The starting design was an 80-residue minibinder set against a lipoate--protein ligase from Methanosarcinales, with one of its strands paired along a strand of the target. Every structure and outcome described here was computed, not measured in an experiment.

Target sequence: MSRRIGLYKSRGGLIRCEVTLDRDRIRDIILSGDFFLYPEDALIHVTDALYGLSIRSREALVRAIENVYAEYGIISPGCEPADFVSAIRDAIKEENEGVTGEWMSGV

Starting binder: GKELETIRVKVSLTIETPKGNELKLSMSLIYDKDGNLISAFGSVYNVKKDKNKYIAAYASSEEKVKEIAERLMEMVKAIQ

Backbone model:
């Protein structure tokens, strides 16, 4: 399975997503960016919650991240759960050939 | 979900760049009790600019650990 890359510019920073799917479920995911997020290591709980979820429901993806935010008290000015999902959806939309990494210098 | 029994290895260090930026680097590796890597996190915080760069992965292999470390080094190199 090939890795898919998506980007989304939130008000609080660039969000980059790299995802590998098994059918329509998230098998591997990397989230990165230059946004602020506190507690800083809580991002690992976001990626943990996304593992195994179906990409078919945008609402389910957003809700999973919202639940993590609520559980861990995450604060990320200008960067909301829906913004991470926007980066994921950018990564998975049709595998368009122009999305690859020419702009990829480290986020 | 409540946390399963895991082992967390955390590495933190502070460096100062030639142009006077203070960078706080952090990496966390999460292992299950059998020693299998399950997750990795990294961050670079620029104290002077109050800016962060993060990377986190649900990882299934040591190749992911190397990739995260490489991404952290790229982030550091981009900061002067």
């Amino acid at each position: 399975m090939s890795r898919r890359i998506g980007l989304y510019k939130s008000r609080g920073g660039l969000i980059r997503c790299e995802v590998t799917l098994d059918r329509d479920r998230i098998r591997d995911i990397i989230l990165s960016g230059d946004f602020f997020l506190y507690p800083e290591d809580a991002l690992i709980h976001v990626t943990d919650a996304l593992y195994g979820l179906s990409i078919r429901s945008r609402e389910a993806l957003v809700r999973a991240i919202e639940n993590v935010y609520a559980e861990y008290g995450i604060i990320s000015p200008g960067c909301e759960p829906a913004d991470f999902v926007s980066a994921i959806r950018d990564a998975i939309k049709e595998e368009n050939e122009g999305v690859t990494g020419e702009w990829m210098s480290g986020v | 979900g409540k946390e399963l029994e895991t082992i967390r290895v955390k590495v933190s260090l502070t460096i100062e760049t030639p142009k006077g930026n203070e960078l706080k680097l952090s990496m966390s590796l999460i292992y299950d009790k059998d020693g299998n890597l399950i997750s990795a996190f990294g961050s670079v915080y620029n104290v002077k600019k109050d800016k962060n760069k993060y990377i986190a992965a649900y990882a299934s292999s040591e190749e992911k650990v190397k990739e995260i470390a490489e991404r952290l080094m790229e982030m550091v190199k981009a900061i002067q």

On the binder's fourth strand, Y54, A56 and Y58 made backbone hydrogen bonds with target G33, L31 and I29. From the third strand, S39 and F41 rested against a target helix around I44. The binder's own helix added salt bridges from K64, E67 and R71 to target D28, R3 and E18. Each variant was compared with the parent sequence, meaning the best binder up to that point.

## Variant 1: position 41

The first mutation was F to H at position 41, where the phenylalanine lay against target E40, D41, L43 and I44. Predicted binding was reduced, and the parent sequence stayed. No reliable pose emerged, but the smaller, more polar ring probably suited the leucine and isoleucine less well.

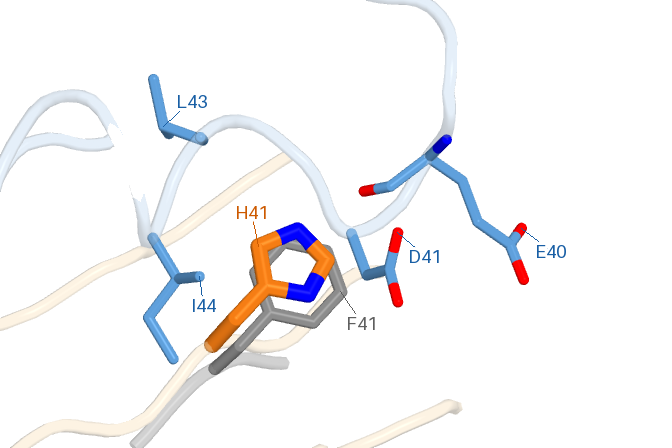
F to H at position 41, with the old side chain gray, the new one orange, and target E40, D41, L43 and I44 blue. The close-ups each come from a single predicted structure, whose polar contacts are dashed; only those that persist from model to model count as bonds in the text.

## Variant 2: position 52

N to A at position 52 shortened a fourth-strand residue that only grazed target G33, D34 and E40. Computed binding went up, and this became the parent sequence. Binder A52 and Y45 both now touched target F36, suggesting that a small nonpolar group let that ring settle against the binder.

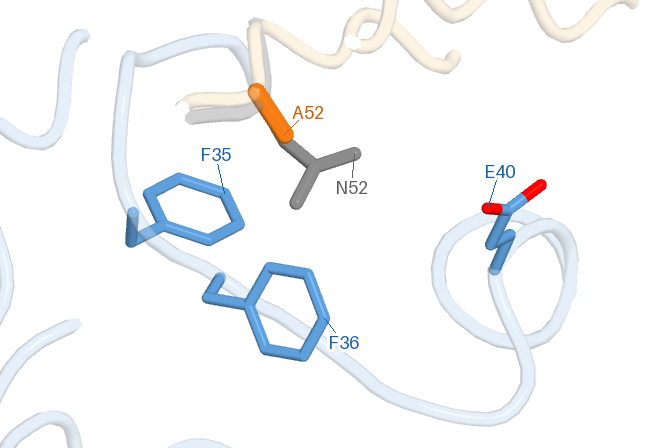
N to A at position 52, with target F35, F36 and E40.

## Variant 3: positions 52 and 53

A to H at position 52 was paired with K to Q at position 53. The alanine had touched target F36, and the lysine had formed a salt bridge with target D34. The pair was predicted to weaken binding and was dropped. Both new residues kept those neighbors, but the salt bridge disappeared and binder Y45 left target F36. Either loss could have mattered.

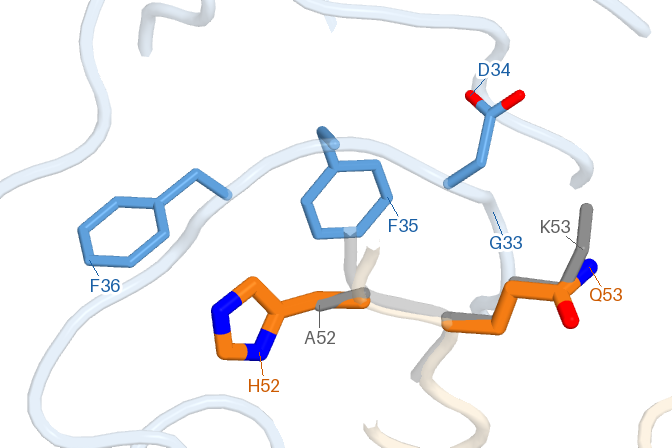
A to H at position 52 and K to Q at position 53, with target G33, D34, F35 and F36.

## Variant 4: position 59

A to P at position 59 altered a loop residue with no lasting target contact. Predicted binding was essentially unchanged, so the parent sequence stood. The proline met target D28 and Y51, and binder Y58 gained a hydrogen bond to target D48. Losses elsewhere, including binder Y45 against target F36, may have offset the gains.

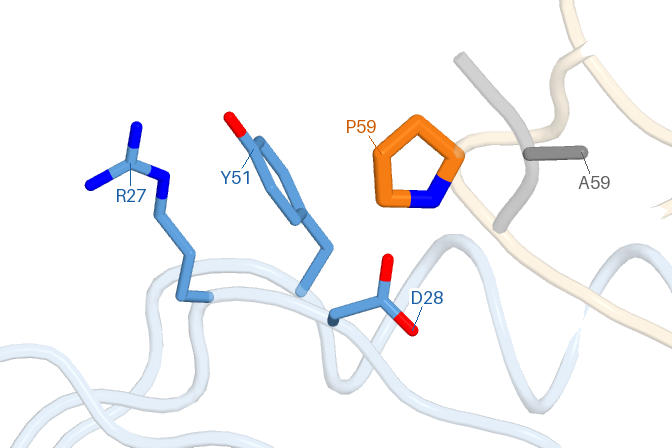
A to P at position 59, with target R27, D28 and Y51.

## Variant 5: position 41

F to K at position 41 replaced the ring covering target E40, D41, L43 and I44. Computed binding went down sharply, and the mutation was discarded. The binder could not be placed with confidence. As with histidine, lost hydrophobic packing was the likely cost, despite the acidic residues nearby.

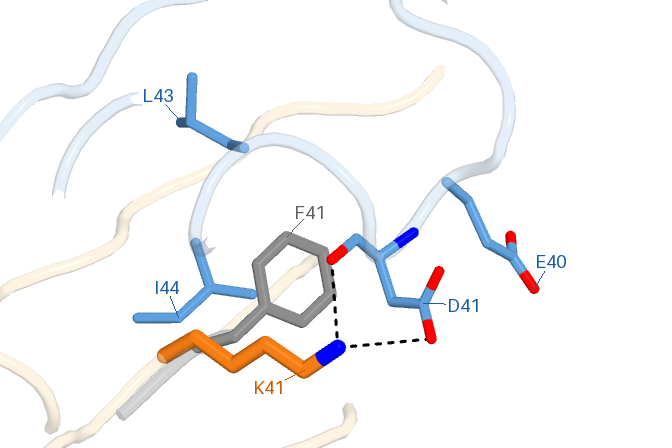
F to K at position 41, with target E40, D41, L43 and I44.

## Variant 6: position 71

In the binder's helix, R to Y at position 71 removed an arginine that paired with target E18 and hydrogen-bonded to S32, close to the target's positive R3 and R16. This was expected to reduce affinity and was not kept. The tyrosine merely brushed target R16, so the lost polar bonds apparently outweighed any relief from repulsion.

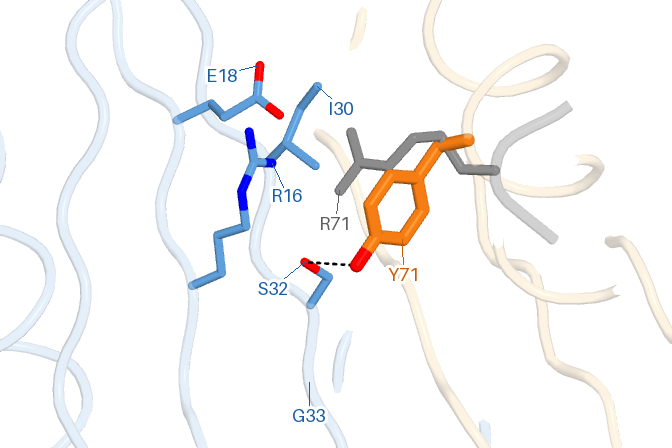
R to Y at position 71, with target R16, E18, I30, S32 and G33.

## Variant 7: position 43

S to Q at position 43 lengthened a third-strand residue that scarcely reached target E40. Predicted binding was reduced, leaving the parent sequence in place. The glutamine found no stable partner, while binder F41 lost target L43 and binder Y45 lost target F36. It may have unsettled its neighbors while offering nothing in return.

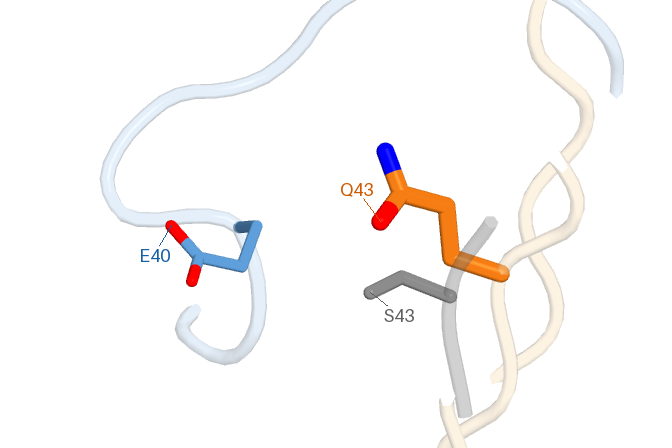
S to Q at position 43, with target E40.

## Variant 8: position 56

A to L at position 56 enlarged a residue in the paired strand, where alanine made a backbone bond with target L31 and touched target L43. The mutation was predicted to weaken binding greatly and was set aside. No dependable pose was found, possibly because leucine needed more room than the pairing allowed.

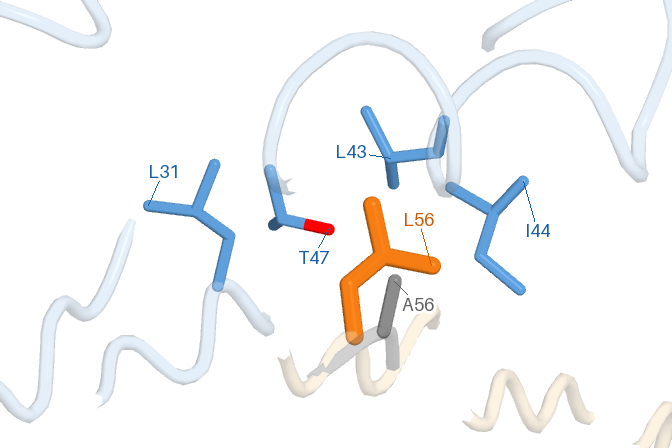
A to L at position 56, with target L31, L43, I44 and T47.

## Variant 9: position 43

S to D at position 43 put an acid where serine had lightly touched target E40. Computed binding went down steeply, and serine stayed. The pose was uncertain, though repulsion from target E40 would explain why aspartate fared worse than neutral glutamine.

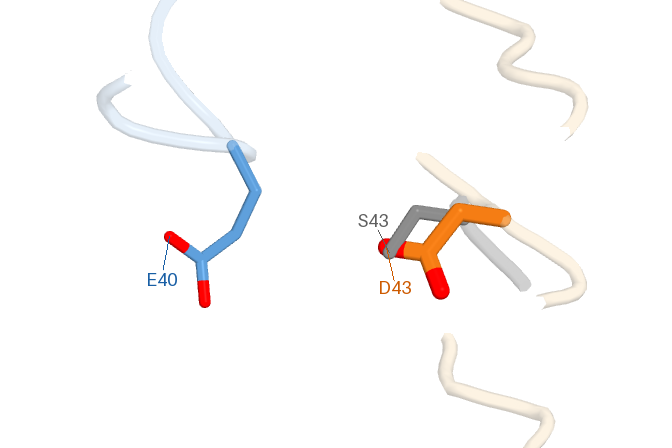
S to D at position 43, with target E40.

## Variant 10: position 56

A to Q at position 56 placed a polar side chain at the site adjoining target L31 and L43. Predicted binding was greatly reduced, and the parent sequence was retained. Again there was no trustworthy pose. Since leucine and glutamine behaved alike, size seemed a likelier cause than polarity.

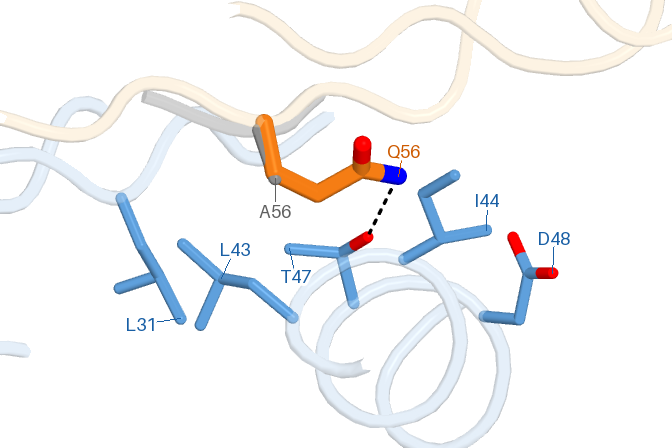
A to Q at position 56, with target L31, L43, I44, T47 and D48.

## Variant 11: position 54

Y to Q at position 54 replaced a fourth-strand tyrosine that lay against target F35, F36, L37 and E40 and hydrogen-bonded to the target backbone at G33 and L37. The mutation was expected to enhance affinity substantially and was carried forward. Glutamine kept only the G33 bond and the F35 contact. Elsewhere, binder S28 gained a hydrogen bond to target D41, and binder F41 lost target E40. Removing the bulky ring may have let the sheet seat better, but the contacts did not explain so large a gain.

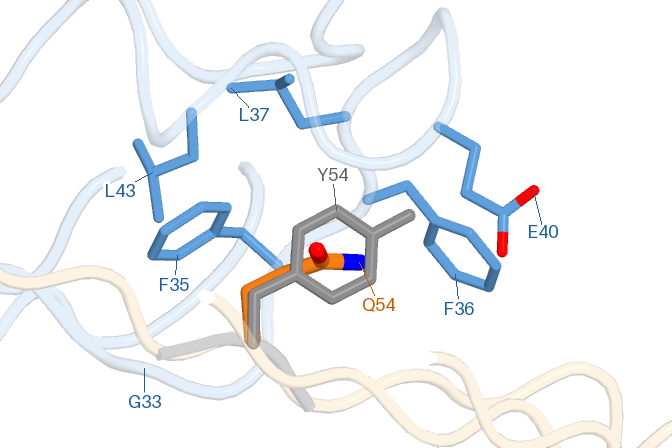
Y to Q at position 54, with target G33, F35, F36, L37, E40 and L43.

## Variant 12: positions 56 and 67

This variant combined A to Q at position 56 with E to R at position 67. The alanine had adjoined target L31 and L43, while the helix glutamate had paired with target R3 near target E18. Computed binding went far down, and neither mutation was kept. No reliable pose resulted. Glutamine 56 had been very costly alone, so the arginine's effect remained unknown.

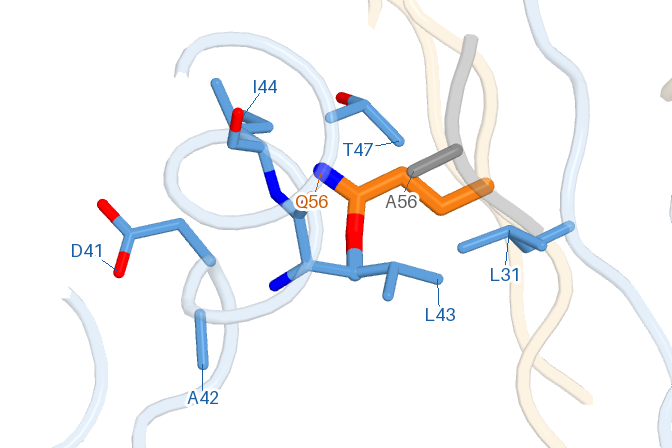
A to Q at position 56, with target L31, D41, A42, L43, I44 and T47.

## Variant 13: positions 30 and 67

I to L at position 30, on the second strand, came with E to Q at position 67. The isoleucine had rested on target I44, and the glutamate had formed a salt bridge with target R3. Together the mutations were predicted to weaken binding severely and were dropped. The leucine only skimmed target D48, and the glutamine target I30. Lost packing, the lost salt bridge or both could have been responsible.

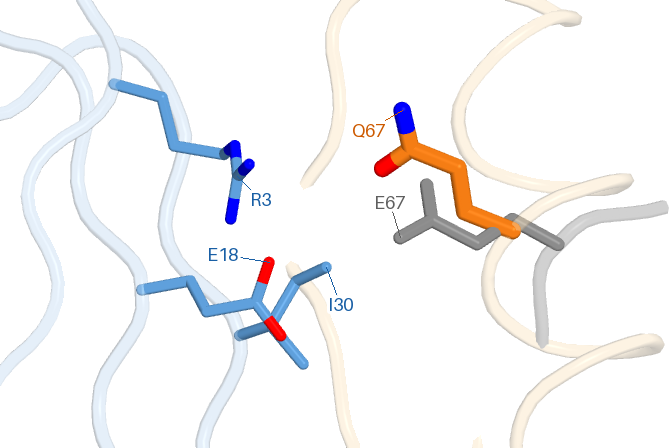
E to Q at position 67, with target R3, E18 and I30.

## Variant 14: positions 43 and 59

S to R at position 43 was combined with A to P at position 59. The serine now had no stable target contact, and the alanine just reached target D28. Predicted binding was improved, and both mutations entered the parent sequence. The arginine formed a salt bridge with target E40, the proline lay against target D28 and Y51, and binder Q54 reached target L43. Proline alone had been neutral in an earlier parent sequence, which pointed toward the new charge pair, although arginine was never tested alone.

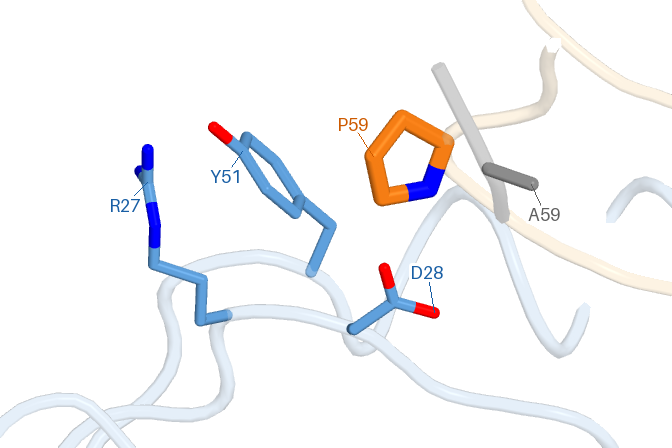
A to P at position 59, with target R27, D28 and Y51.

## Variant 15: position 3

E to I at position 3 changed a loop residue that had no persistent contact with the target. Computed binding went down, so glutamate remained. Isoleucine found no partner either, and binder R71 lost its hydrogen bond to target S32. The contacts offered no clear link between the mutation and that loss.

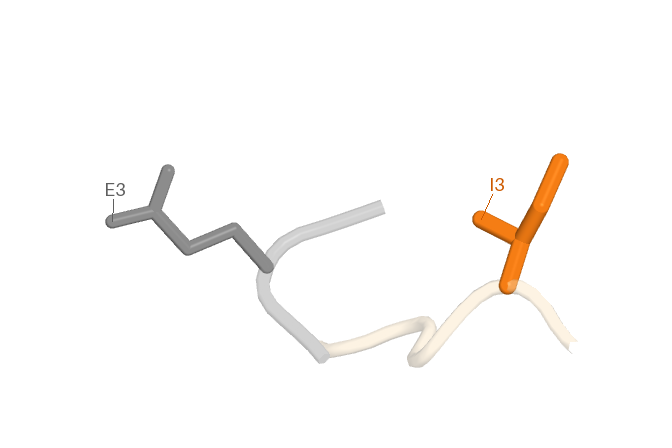
E to I at position 3, with the old binder laid onto the new pose and no target residue near enough to draw.

## Variant 16: position 74

E to A at position 74 trimmed a helix residue with no regular target partner. Predicted binding stayed about the same, and the mutation was not adopted. Alanine likewise made no lasting contact, suggesting that this position contributed little to the interface.

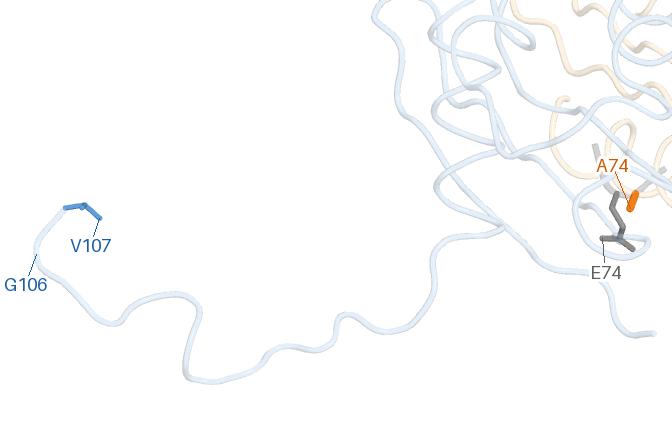
E to A at position 74, with target G106 and V107.

## The final design

The best design was variant 14: GKELETIRVKVSLTIETPKGNELKLSMSLIYDKDGNLISAFGRVYNVKKDKAKQIAAYPSSEEKVKEIAERLMEMVKAIQ

It carried S to R at position 43, N to A at position 52, Y to Q at position 54 and A to P at position 59. Its interface was modelled with confidence, and predicted binding was greatly improved over the start.

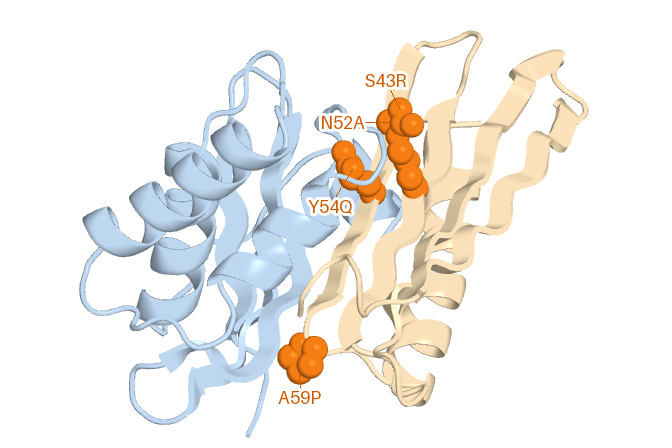
The final complex, with the target pale blue, the binder pale orange and the side chains that differ from the start as orange spheres.

## What this target wants

The predictions favored a binder strand paired with target G33, L31 and I29 through positions 54, 56 and 58. Along that strand, they preferred a small alanine at 56, glutamine over tyrosine at 54, and alanine at 52, which joined binder Y45 against target F36. Hydrophobic cover for target L43 and I44 came from phenylalanine at 41, with isoleucine at 30 also reaching I44.

Around this core, the favored design matched charges: binder R43 with target E40, binder E67 with target R3, and binder R71 with target E18. Proline at 59 fitted against target D28 and Y51 but showed no benefit alone, and the evidence for isoleucine 30, arginine 43 and glutamate 67 came only from paired mutations.

The predictions argued most strongly against larger side chains at 56, lysine at 41 and aspartate at 43. They also disfavored histidine at 41, glutamine at 43 and tyrosine at 71.